# Minibinder design against quinol monooxygenase YgiN

The target is quinol monooxygenase YgiN from Actinomycetota.

Target sequence: MYAVLGVWEMDPARDEAQQSALEGIVAGVSQLPGLVKGYWSDYEDPGRSHTFIVFSDRDAAVAFADNVRGNAENQTRSGVRNISLDIVAVKATT

Starting binder: SNMTPEEKEEREQLKKDFIEAMKDYMKALTPLQKALKKFEEAEEKGGGSEEIKEEKKELARGIIKLIMNLIMLKIFYIMLEEAENQ

Predicted structure:
């Protein structure tokens, strides 16, 4: 299994729009081929979040990451900035 | 904010355009998801050649791209609705 780790900075002035959008994001990501599990988490620091999206294979994780990187301008328009995006091999789960 | 009648009409048309685009993406998505399912079933029945595996990977990439585009359109629609309610 492979995961895509994202750290995000979100504009606090757009919090309501981003909360309203989250349900749709979760629903859409849940339909991705090869999806195993997804976690959307907030840091204690306001306006900072973490995503951990697990895929069954590396090709799916790479394709997802490539589409995230290709949407940087749209992310900025939505008040979201990607701080980091990493693809990691999952060594163990429970 | 104070919008002219013409500006309000343009906003409503933009919302309709987003809905139509989302419908078009969903229409394209359904047959691709069905095709992927058929490739997966063929693989289970022992028909899994390297050619089928490569076709499956390309199809999965296309589906991921379409779904990611749908997510972005939905976000833009929500943002347009939020600005209207300000």
């Amino acid at each position: 299994m492979y995961a895509v780790l994202g750290v995000w900075e979100m504009d606090p002035a757009r919090d309501e729009a981003q909360q309203s959008a989250l349900e749709g994001i979760v629903a859409g990501v849940s339909q991705l081929p090869g999806l195993v599990k997804g976690y959307w988490s907030d840091y204690e620091d306001p306006g900072r979040s973490h995503t951990f999206i697990v895929f069954s294979d590396r090709d799916a994780a790479v394709a997802f990451a490539d589409n995230v990187r290709g949407n940087a301008e749209n992310q900025t328009r939505s008040g979201v900035r990607n701080i980091s995006l990493d693809i990691v091999a999952v060594k163990a789960t429970t | 904010s104070n919008m002219t009648p013409e500006e309000k009409e343009e906003r409503e048309q933009l919302k309709k355009d987003f809905i139509e685009a989302m419908k078009d993406y969903m229409k394209a998505l359904t047959p691709l998801q069905k095709a992927l399912k058929k490739f997966e079933e063929a693989e289970e029945k022992g028909g899994g050649s390297e050619e089928i595996k490569e076709e499956k990977k390309e199809l999965a990439r296309g589906i991921i791209k379409l779904i990611m585009n749908l997510i972005m359109l939905k976000i833009f629609y929500i943002m347009l609705e939020e600005a209207e309610n300000q």

All structures and binding effects here are computed predictions, not laboratory measurements.

## 1. Leu29Gln

Leu29Gln leaves predicted affinity far below that of the starting design, which remains the parent. Leu29, in the binder's first helix, has no stable target contact, yet the variant cannot be placed reliably on the target. A polar glutamine may disrupt the hydrophobic packing that holds the binder's helices together.

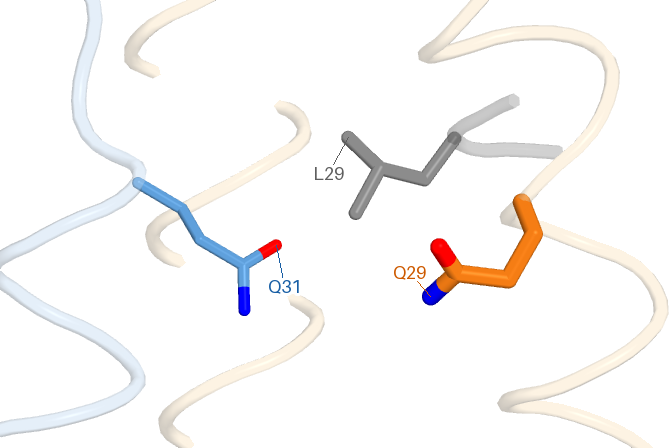
Leu29Gln overlaid on the parent's pose near target Gln31, with the old side chain gray, the new one orange and target residues blue. Dashes in these pictures mark polar contacts in a single prediction; the text follows the consensus of the predictions, so the two can differ.

## 2. Lys57Ser and Ile63Phe

In the Lys57Ser/Ile63Phe variant, the modelled interaction is greatly weakened, and both edits are dropped. In the parent's second helix, Lys57 forms a salt bridge with target Asp59 and Ile63 rests against target Pro33. The variant has no dependable bound structure. Serine gives up the charge pair and phenylalanine adds bulk, so either could be responsible.

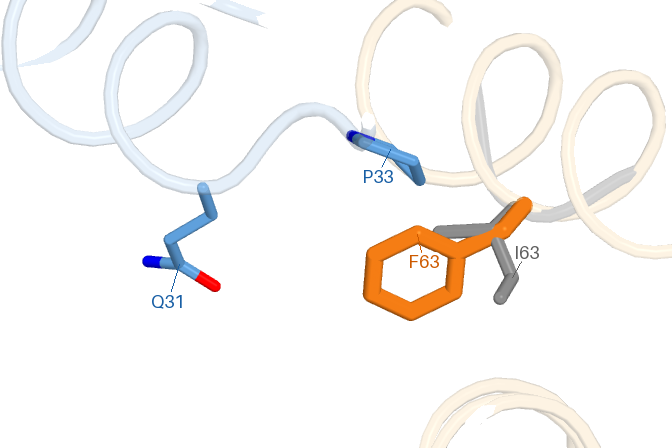
Ile63Phe with target Gln31 and Pro33.

## 3. Leu36Glu and Ile75Lys

When Leu36Glu and Ile75Lys are applied, binding is expected to weaken sharply, so the parent stays. Leu36 in helix 1 touches target Pro33, while Ile75 in helix 2 lies against target Ala21 and Ile25. Both edits put charges against nonpolar surface, where shedding water is costly. That may be why no clear binding mode emerges.

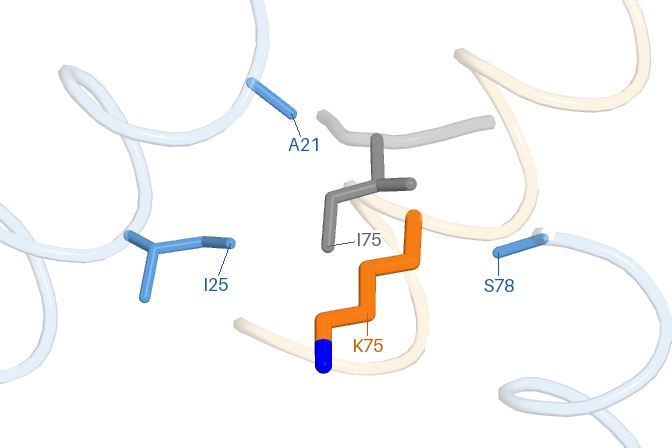
Ile75Lys overlaid on the parent's pose, with target Ala21, Ile25 and Ser78.

## 4. Met68Asp and Phe76Tyr

For Met68Asp with Phe76Tyr, the predicted effect on binding is strongly unfavorable, and neither is kept. Met68, midway along helix 2, meets target Phe64 and Asn67, and Phe76 leans on target Asn74 and Arg77. The variant's placement is uncertain. A short, charged aspartate beside an aromatic ring looks the harsher change, though tyrosine's added hydroxyl could also contribute.

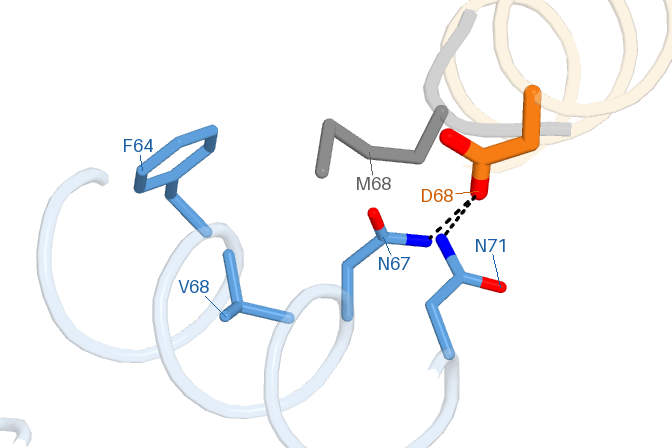
Met68Asp with target Phe64, Asn67, Val68 and Asn71.

## 5. Ile63Lys

With Ile63Lys, the binder is predicted to hold the target more tightly, and this variant becomes the parent. Lysine keeps isoleucine's contact with target Pro33, plausibly through its hydrocarbon stem, with the charged tip free to stay in water.

In helix 1, binder Glu10 and Asp17 gain salt bridges to target Arg14 and Arg77, respectively, while Leu36 loses touch with target Pro33. These distant changes suggest a small shift in how the whole binder sits.

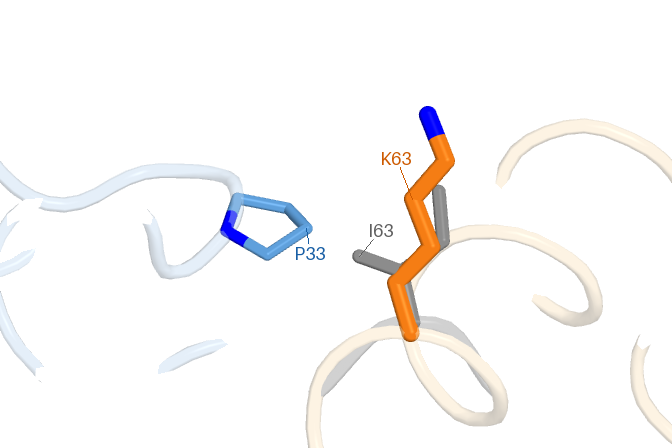
Ile63Lys with target Pro33.

## 6. Arg11Lys and Met72Gln

The predicted effect of Arg11Lys with Met72Gln is stronger binding, and both carry forward. Position 11 in helix 1 has no lasting target contact with either side chain. In helix 2, Gln72 keeps methionine's contact with target Asn74 and adds hydrogen bonds to target Asn71 and Ser78, although binder Phe76 loses contact with that serine. An amide suits this polar patch and probably explains the gain, but it is not tested alone.

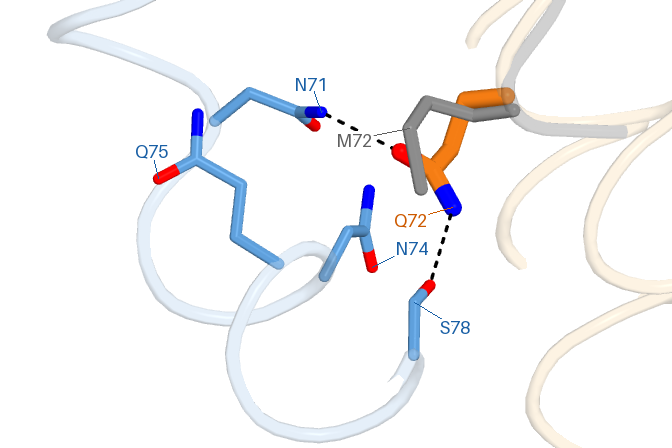
Met72Gln with target Asn71, Asn74, Gln75 and Ser78.

## 7. Ile19Val and Met79Phe

Ile19Val with Met79Phe greatly diminishes predicted affinity, and the parent is retained. Ile19 in helix 1 makes no regular contact with the target, whereas Met79 fits against target Arg14 and Ser78. The variant yields no trustworthy complex. A rigid ring may not fit where flexible methionine does, or the smaller valine may loosen the binder's own packing.

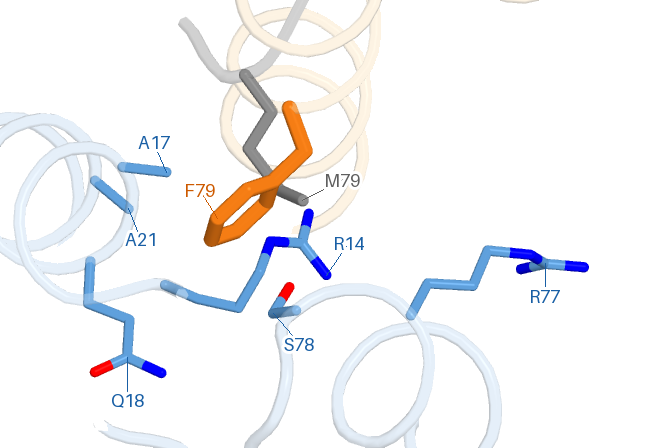
Met79Phe with target Arg14, Ala17, Gln18, Ala21, Arg77 and Ser78.

## 8. Lys74Leu and Glu82Val

In the Lys74Leu/Glu82Val variant, the computed interaction is strengthened, making it the new parent. Lys74 has no stable partner, but Leu74 settles against target Gly24, whose lack of a side chain leaves room for a nonpolar group. Near the end of helix 2, Glu82 touches target Ala17 and hydrogen-bonds to target Ser20. Val82 gives up that bond and lies against Glu16 and Ala17. Binder Ile78 also gains contact with target Ala17.

The pair appears to extend the hydrophobic face while removing a negative charge near target Glu16. The share of each edit is unknown.

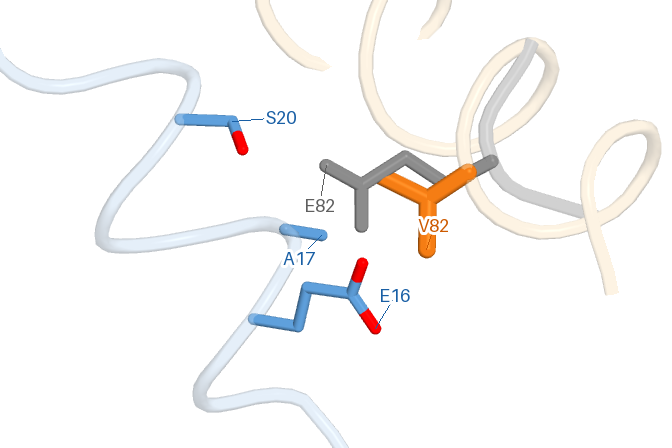
Glu82Val with target Glu16, Ala17 and Ser20.

## 9. Tyr25Lys and Ile75Val

With Tyr25Lys and Ile75Val, binding is expected to weaken considerably, so both are discarded. Position 25 in helix 1 stays off the target, and Val75 still touches target Ile25 as isoleucine does. However, the salt bridges from binder Glu10 and Asp17 disappear. Losing the tyrosine may unsettle helix 1, or the shorter valine may alter how the binder sits.

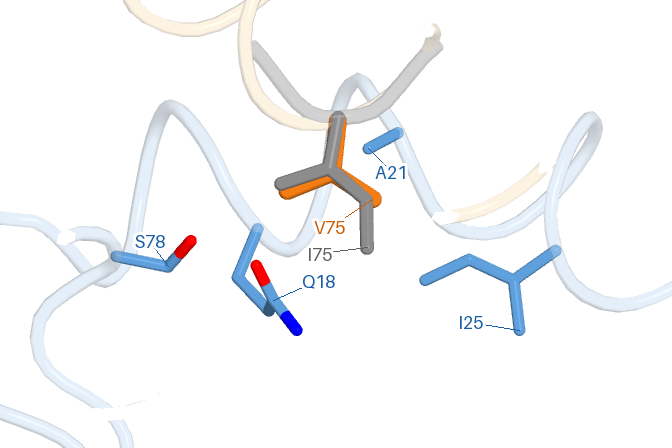
Ile75Val with target Gln18, Ala21, Ile25 and Ser78.

## 10. Phe18Leu and Pro31Ala

The prediction for Phe18Leu with Pro31Ala is roughly neutral, and the parent stands. Neither helix 1 position engages the target before or after, and the only contact lost is between binder Ile64 and target Ala60. Both replacements are nonpolar and suit a helix, which may explain the tolerance.

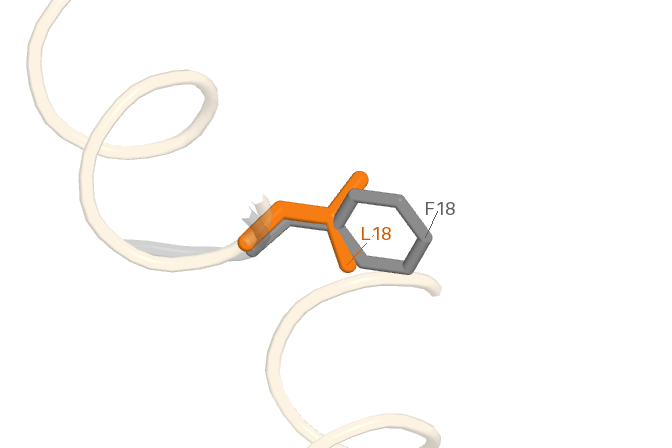
Phe18Leu, with no target residue near enough to draw.

## 11. Glu51Lys and Phe76Leu

With Glu51Lys and Phe76Leu, the binder is expected to bind more loosely, and the edits are not kept. Position 51 in helix 2 remains out of contact. Leu76 keeps target Arg77 but loses Asn74, which the larger ring reaches.

Binder Gln72 also loses its hydrogen bond to target Asn71, Ile71 leaves target Val29, and Ile64 exchanges target Ala60 for Phe64. Binder Arg61 gains contact with target Ala63 and a salt bridge to Asp66, apparently too little to compensate.

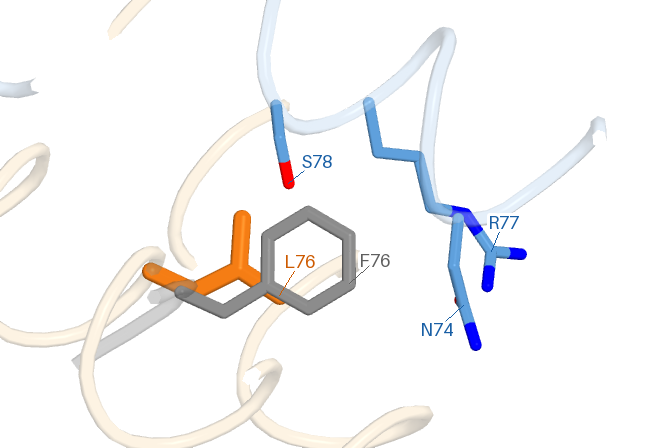
Phe76Leu with target Asn74, Arg77 and Ser78.

## 12. Ala60Met and Lys65Ala

Ala60Met with Lys65Ala is predicted to make binding much weaker, so the parent is unchanged. In helix 2, Met60 keeps alanine's contact with target Pro33 and also reaches target Asp59 and Ala60. Position 65 only grazes target Asn67 with either residue. Binder Arg61 picks up target Ala63 and Asp66, but both helix 1 salt bridges are lost. The longer methionine may act as a wedge, adding local contact while displacing the far end of the binder.

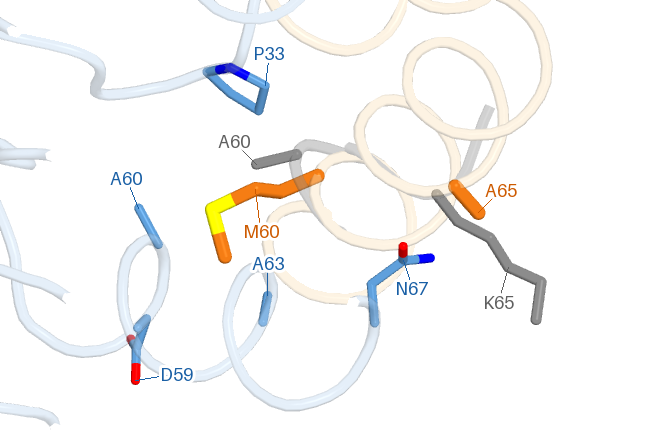
Ala60Met and Lys65Ala with target Pro33, Asp59, Ala60, Ala63 and Asn67.

## 13. Gln13Tyr and Arg61His

Predicted affinity is about the same after Gln13Tyr and Arg61His, and neither is adopted. Tyr13 in helix 1 only brushes target Arg77, as glutamine does. Where Arg61 skims target Ala63, His61 sits against Ala63 and Asp59 and hydrogen-bonds to the latter. Binder Ile64 loses target Ala60. A new hydrogen bond at the rim may be worth little because it replaces bonds to water.

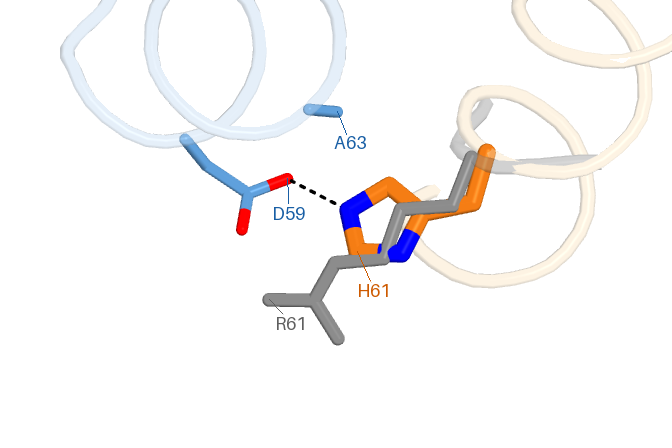
Arg61His with target Asp59 and Ala63.

## 14. Ile67Met and Phe76Ile

In the Ile67Met/Phe76Ile variant, the modelled interaction is severely weakened, and both edits are dropped. Ile67 in helix 2 nestles against target Gly28, Gln31 and Leu32, while Phe76 spans target Asn74 and Arg77. The variant finds no convincing position on the target. Both edits remain hydrophobic, suggesting that shape matters at one or both sites.

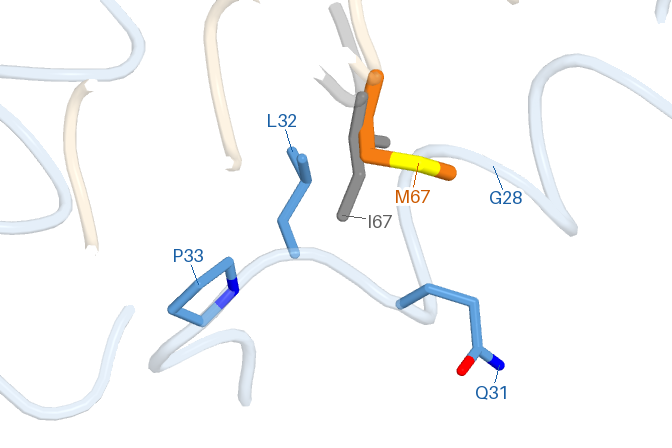
Ile67Met with target Gly28, Gln31, Leu32 and Pro33.

## 15. Asp24Lys and Ile71Phe

When Asp24Lys and Ile71Phe are applied, computed binding falls off steeply, so the parent stays. Asp24 in helix 1 is at the fringe, just reaching target Asn74. Ile71 is central, lying against target Ile25, Gly28 and Val29. No reliable complex is obtained. A phenyl ring may be too large so close to the target helix, though the charge reversal cannot be excluded.

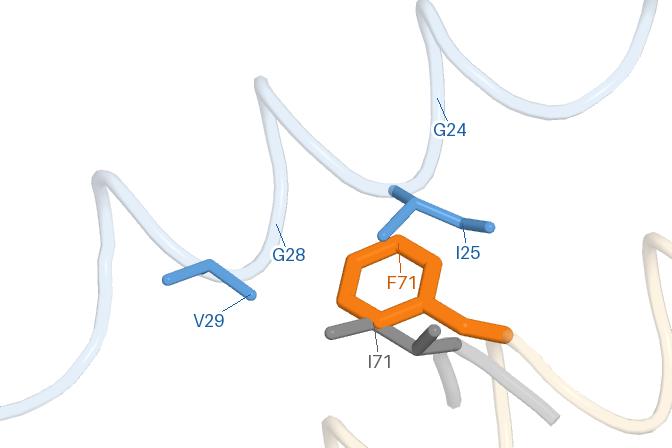
Ile71Phe with target Gly24, Ile25, Gly28 and Val29.

## 16. Ile64Met and Gln72Leu

Ile64Met with Gln72Leu is predicted to be highly unfavorable for binding and is not carried forward. Ile64 fills a nonpolar site formed by target Leu32, Pro33, Ala60 and Ala63. Gln72 hydrogen-bonds to target Asn71 and Ser78, which a leucine side chain cannot do. The variant's binding mode is unresolved. Since the earlier Met72 design forms a complex without those bonds, their loss may not be the whole explanation.

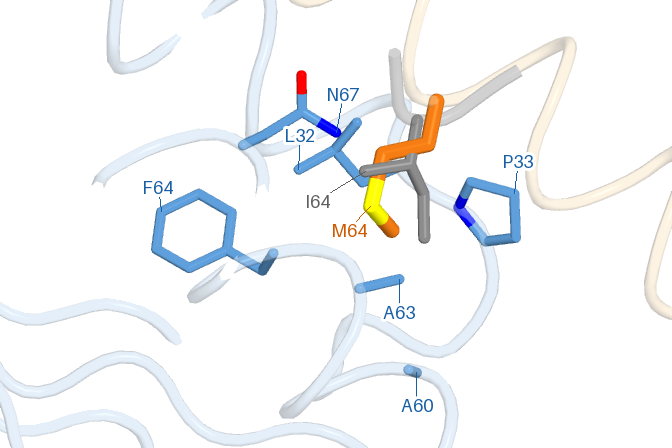
Ile64Met with target Leu32, Pro33, Ala60, Ala63, Phe64 and Asn67.

## 17. Ile64Leu and Phe76Met

With Ile64Leu and Phe76Met, the binder is predicted to bind far more loosely, and the parent is kept. Leucine changes the branching of the side chain beside target Leu32 and Pro33, and methionine removes the flat ring beside target Asn74 and Arg77. The complex cannot be modelled with confidence. Every variant altering either position fares worse, hinting at shape-specific fits, though none isolates either site.

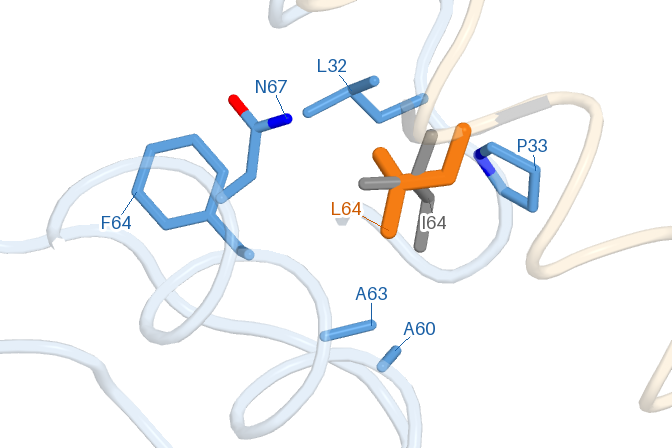
Ile64Leu with target Leu32, Pro33, Ala60, Ala63, Phe64 and Asn67.

## 18. Lys65Ala

Lys65Ala alone is expected to make binding neither stronger nor weaker, so the parent remains. Both side chains make only glancing contact with target Asn67. Binder Arg61 again gains target Ala63 and a salt bridge to Asp66, with no clear benefit. This points to Ala60Met, alone or in combination, as the source of the large loss in variant 12.

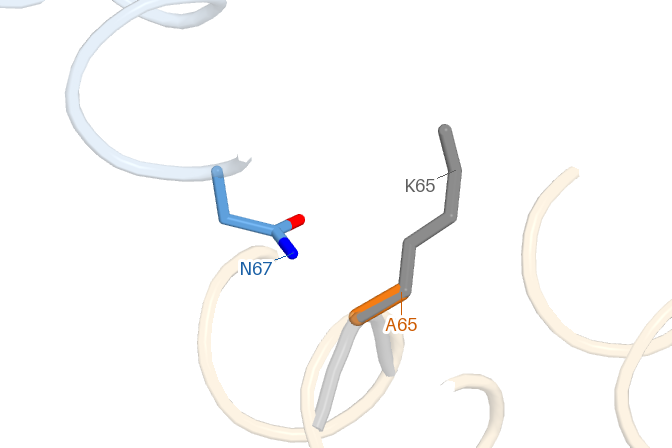
Lys65Ala with target Asn67.

## 19. Gly48Asp and Leu66Ala

Gly48Asp with Leu66Ala sharply reduces predicted affinity, and both are discarded. Neither Gly48, in the loop between the helices, nor Leu66 in helix 2 has a stable target contact, yet the variant lacks a well-defined bound position. Target contacts do not explain this. The turn may need glycine's flexibility, or the binder's core may need the leucine.

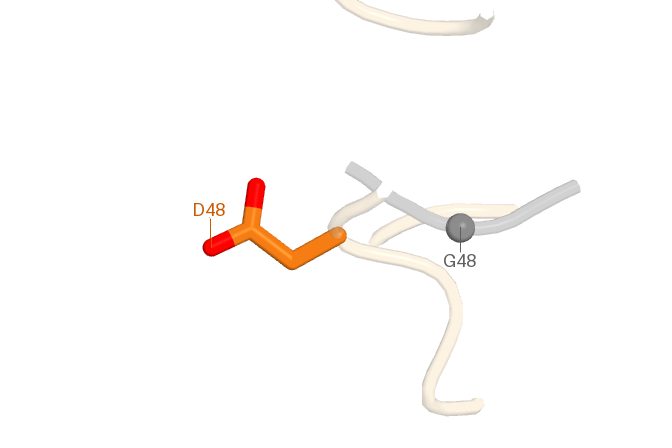
Gly48Asp, which has no target residue close enough to show.

## The best design

Variant 8 is the best overall, carrying Arg11Lys, Ile63Lys, Met72Gln, Lys74Leu and Glu82Val. It is predicted to bind far better than the starting design, with a confidently modelled interface.

Final binder: SNMTPEEKEEKEQLKKDFIEAMKDYMKALTPLQKALKKFEEAEEKGGGSEEIKEEKKELARGKIKLIMNLIQLLIFYIMLEVAENQ

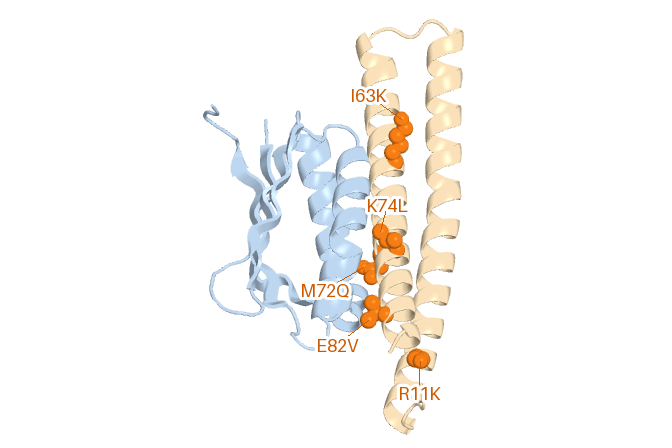
The final complex, with the target pale blue, the binder pale orange and side chains that differ from the start as orange spheres.

## What this target wants

The predictions favor a long, mostly nonpolar face on the binder's second helix. Ile64, Ile67, Met68, Ile71 and Ile75 form its center, covering target Ile25, Gly28, Val29, Leu32, Pro33 and Phe64. Leu74, Ile78 and Val82 extend it from target Gly24 to Glu16. Beside target Pro33, a small residue is favored at binder position 60 and lysine at 63.

Along the more polar flank, the models favor an amide at binder position 72 for target Asn71 and Ser78, phenylalanine at 76 for target Asn74 and Arg77, and flexible methionine at 79. Binder Glu10, Asp17 and Lys57 supply salt bridges to target Arg14, Arg77 and Asp59, respectively.

The predictions argue against charges in the hydrophobic center, extra bulk at binder positions 60, 71 and 79, and even conservative swaps at 64, 67 and 76, though this evidence comes from paired edits. They also favor preserving residues that may support the binder's fold, most clearly Leu29. Extra contacts from rim position 61 bring no evident gain.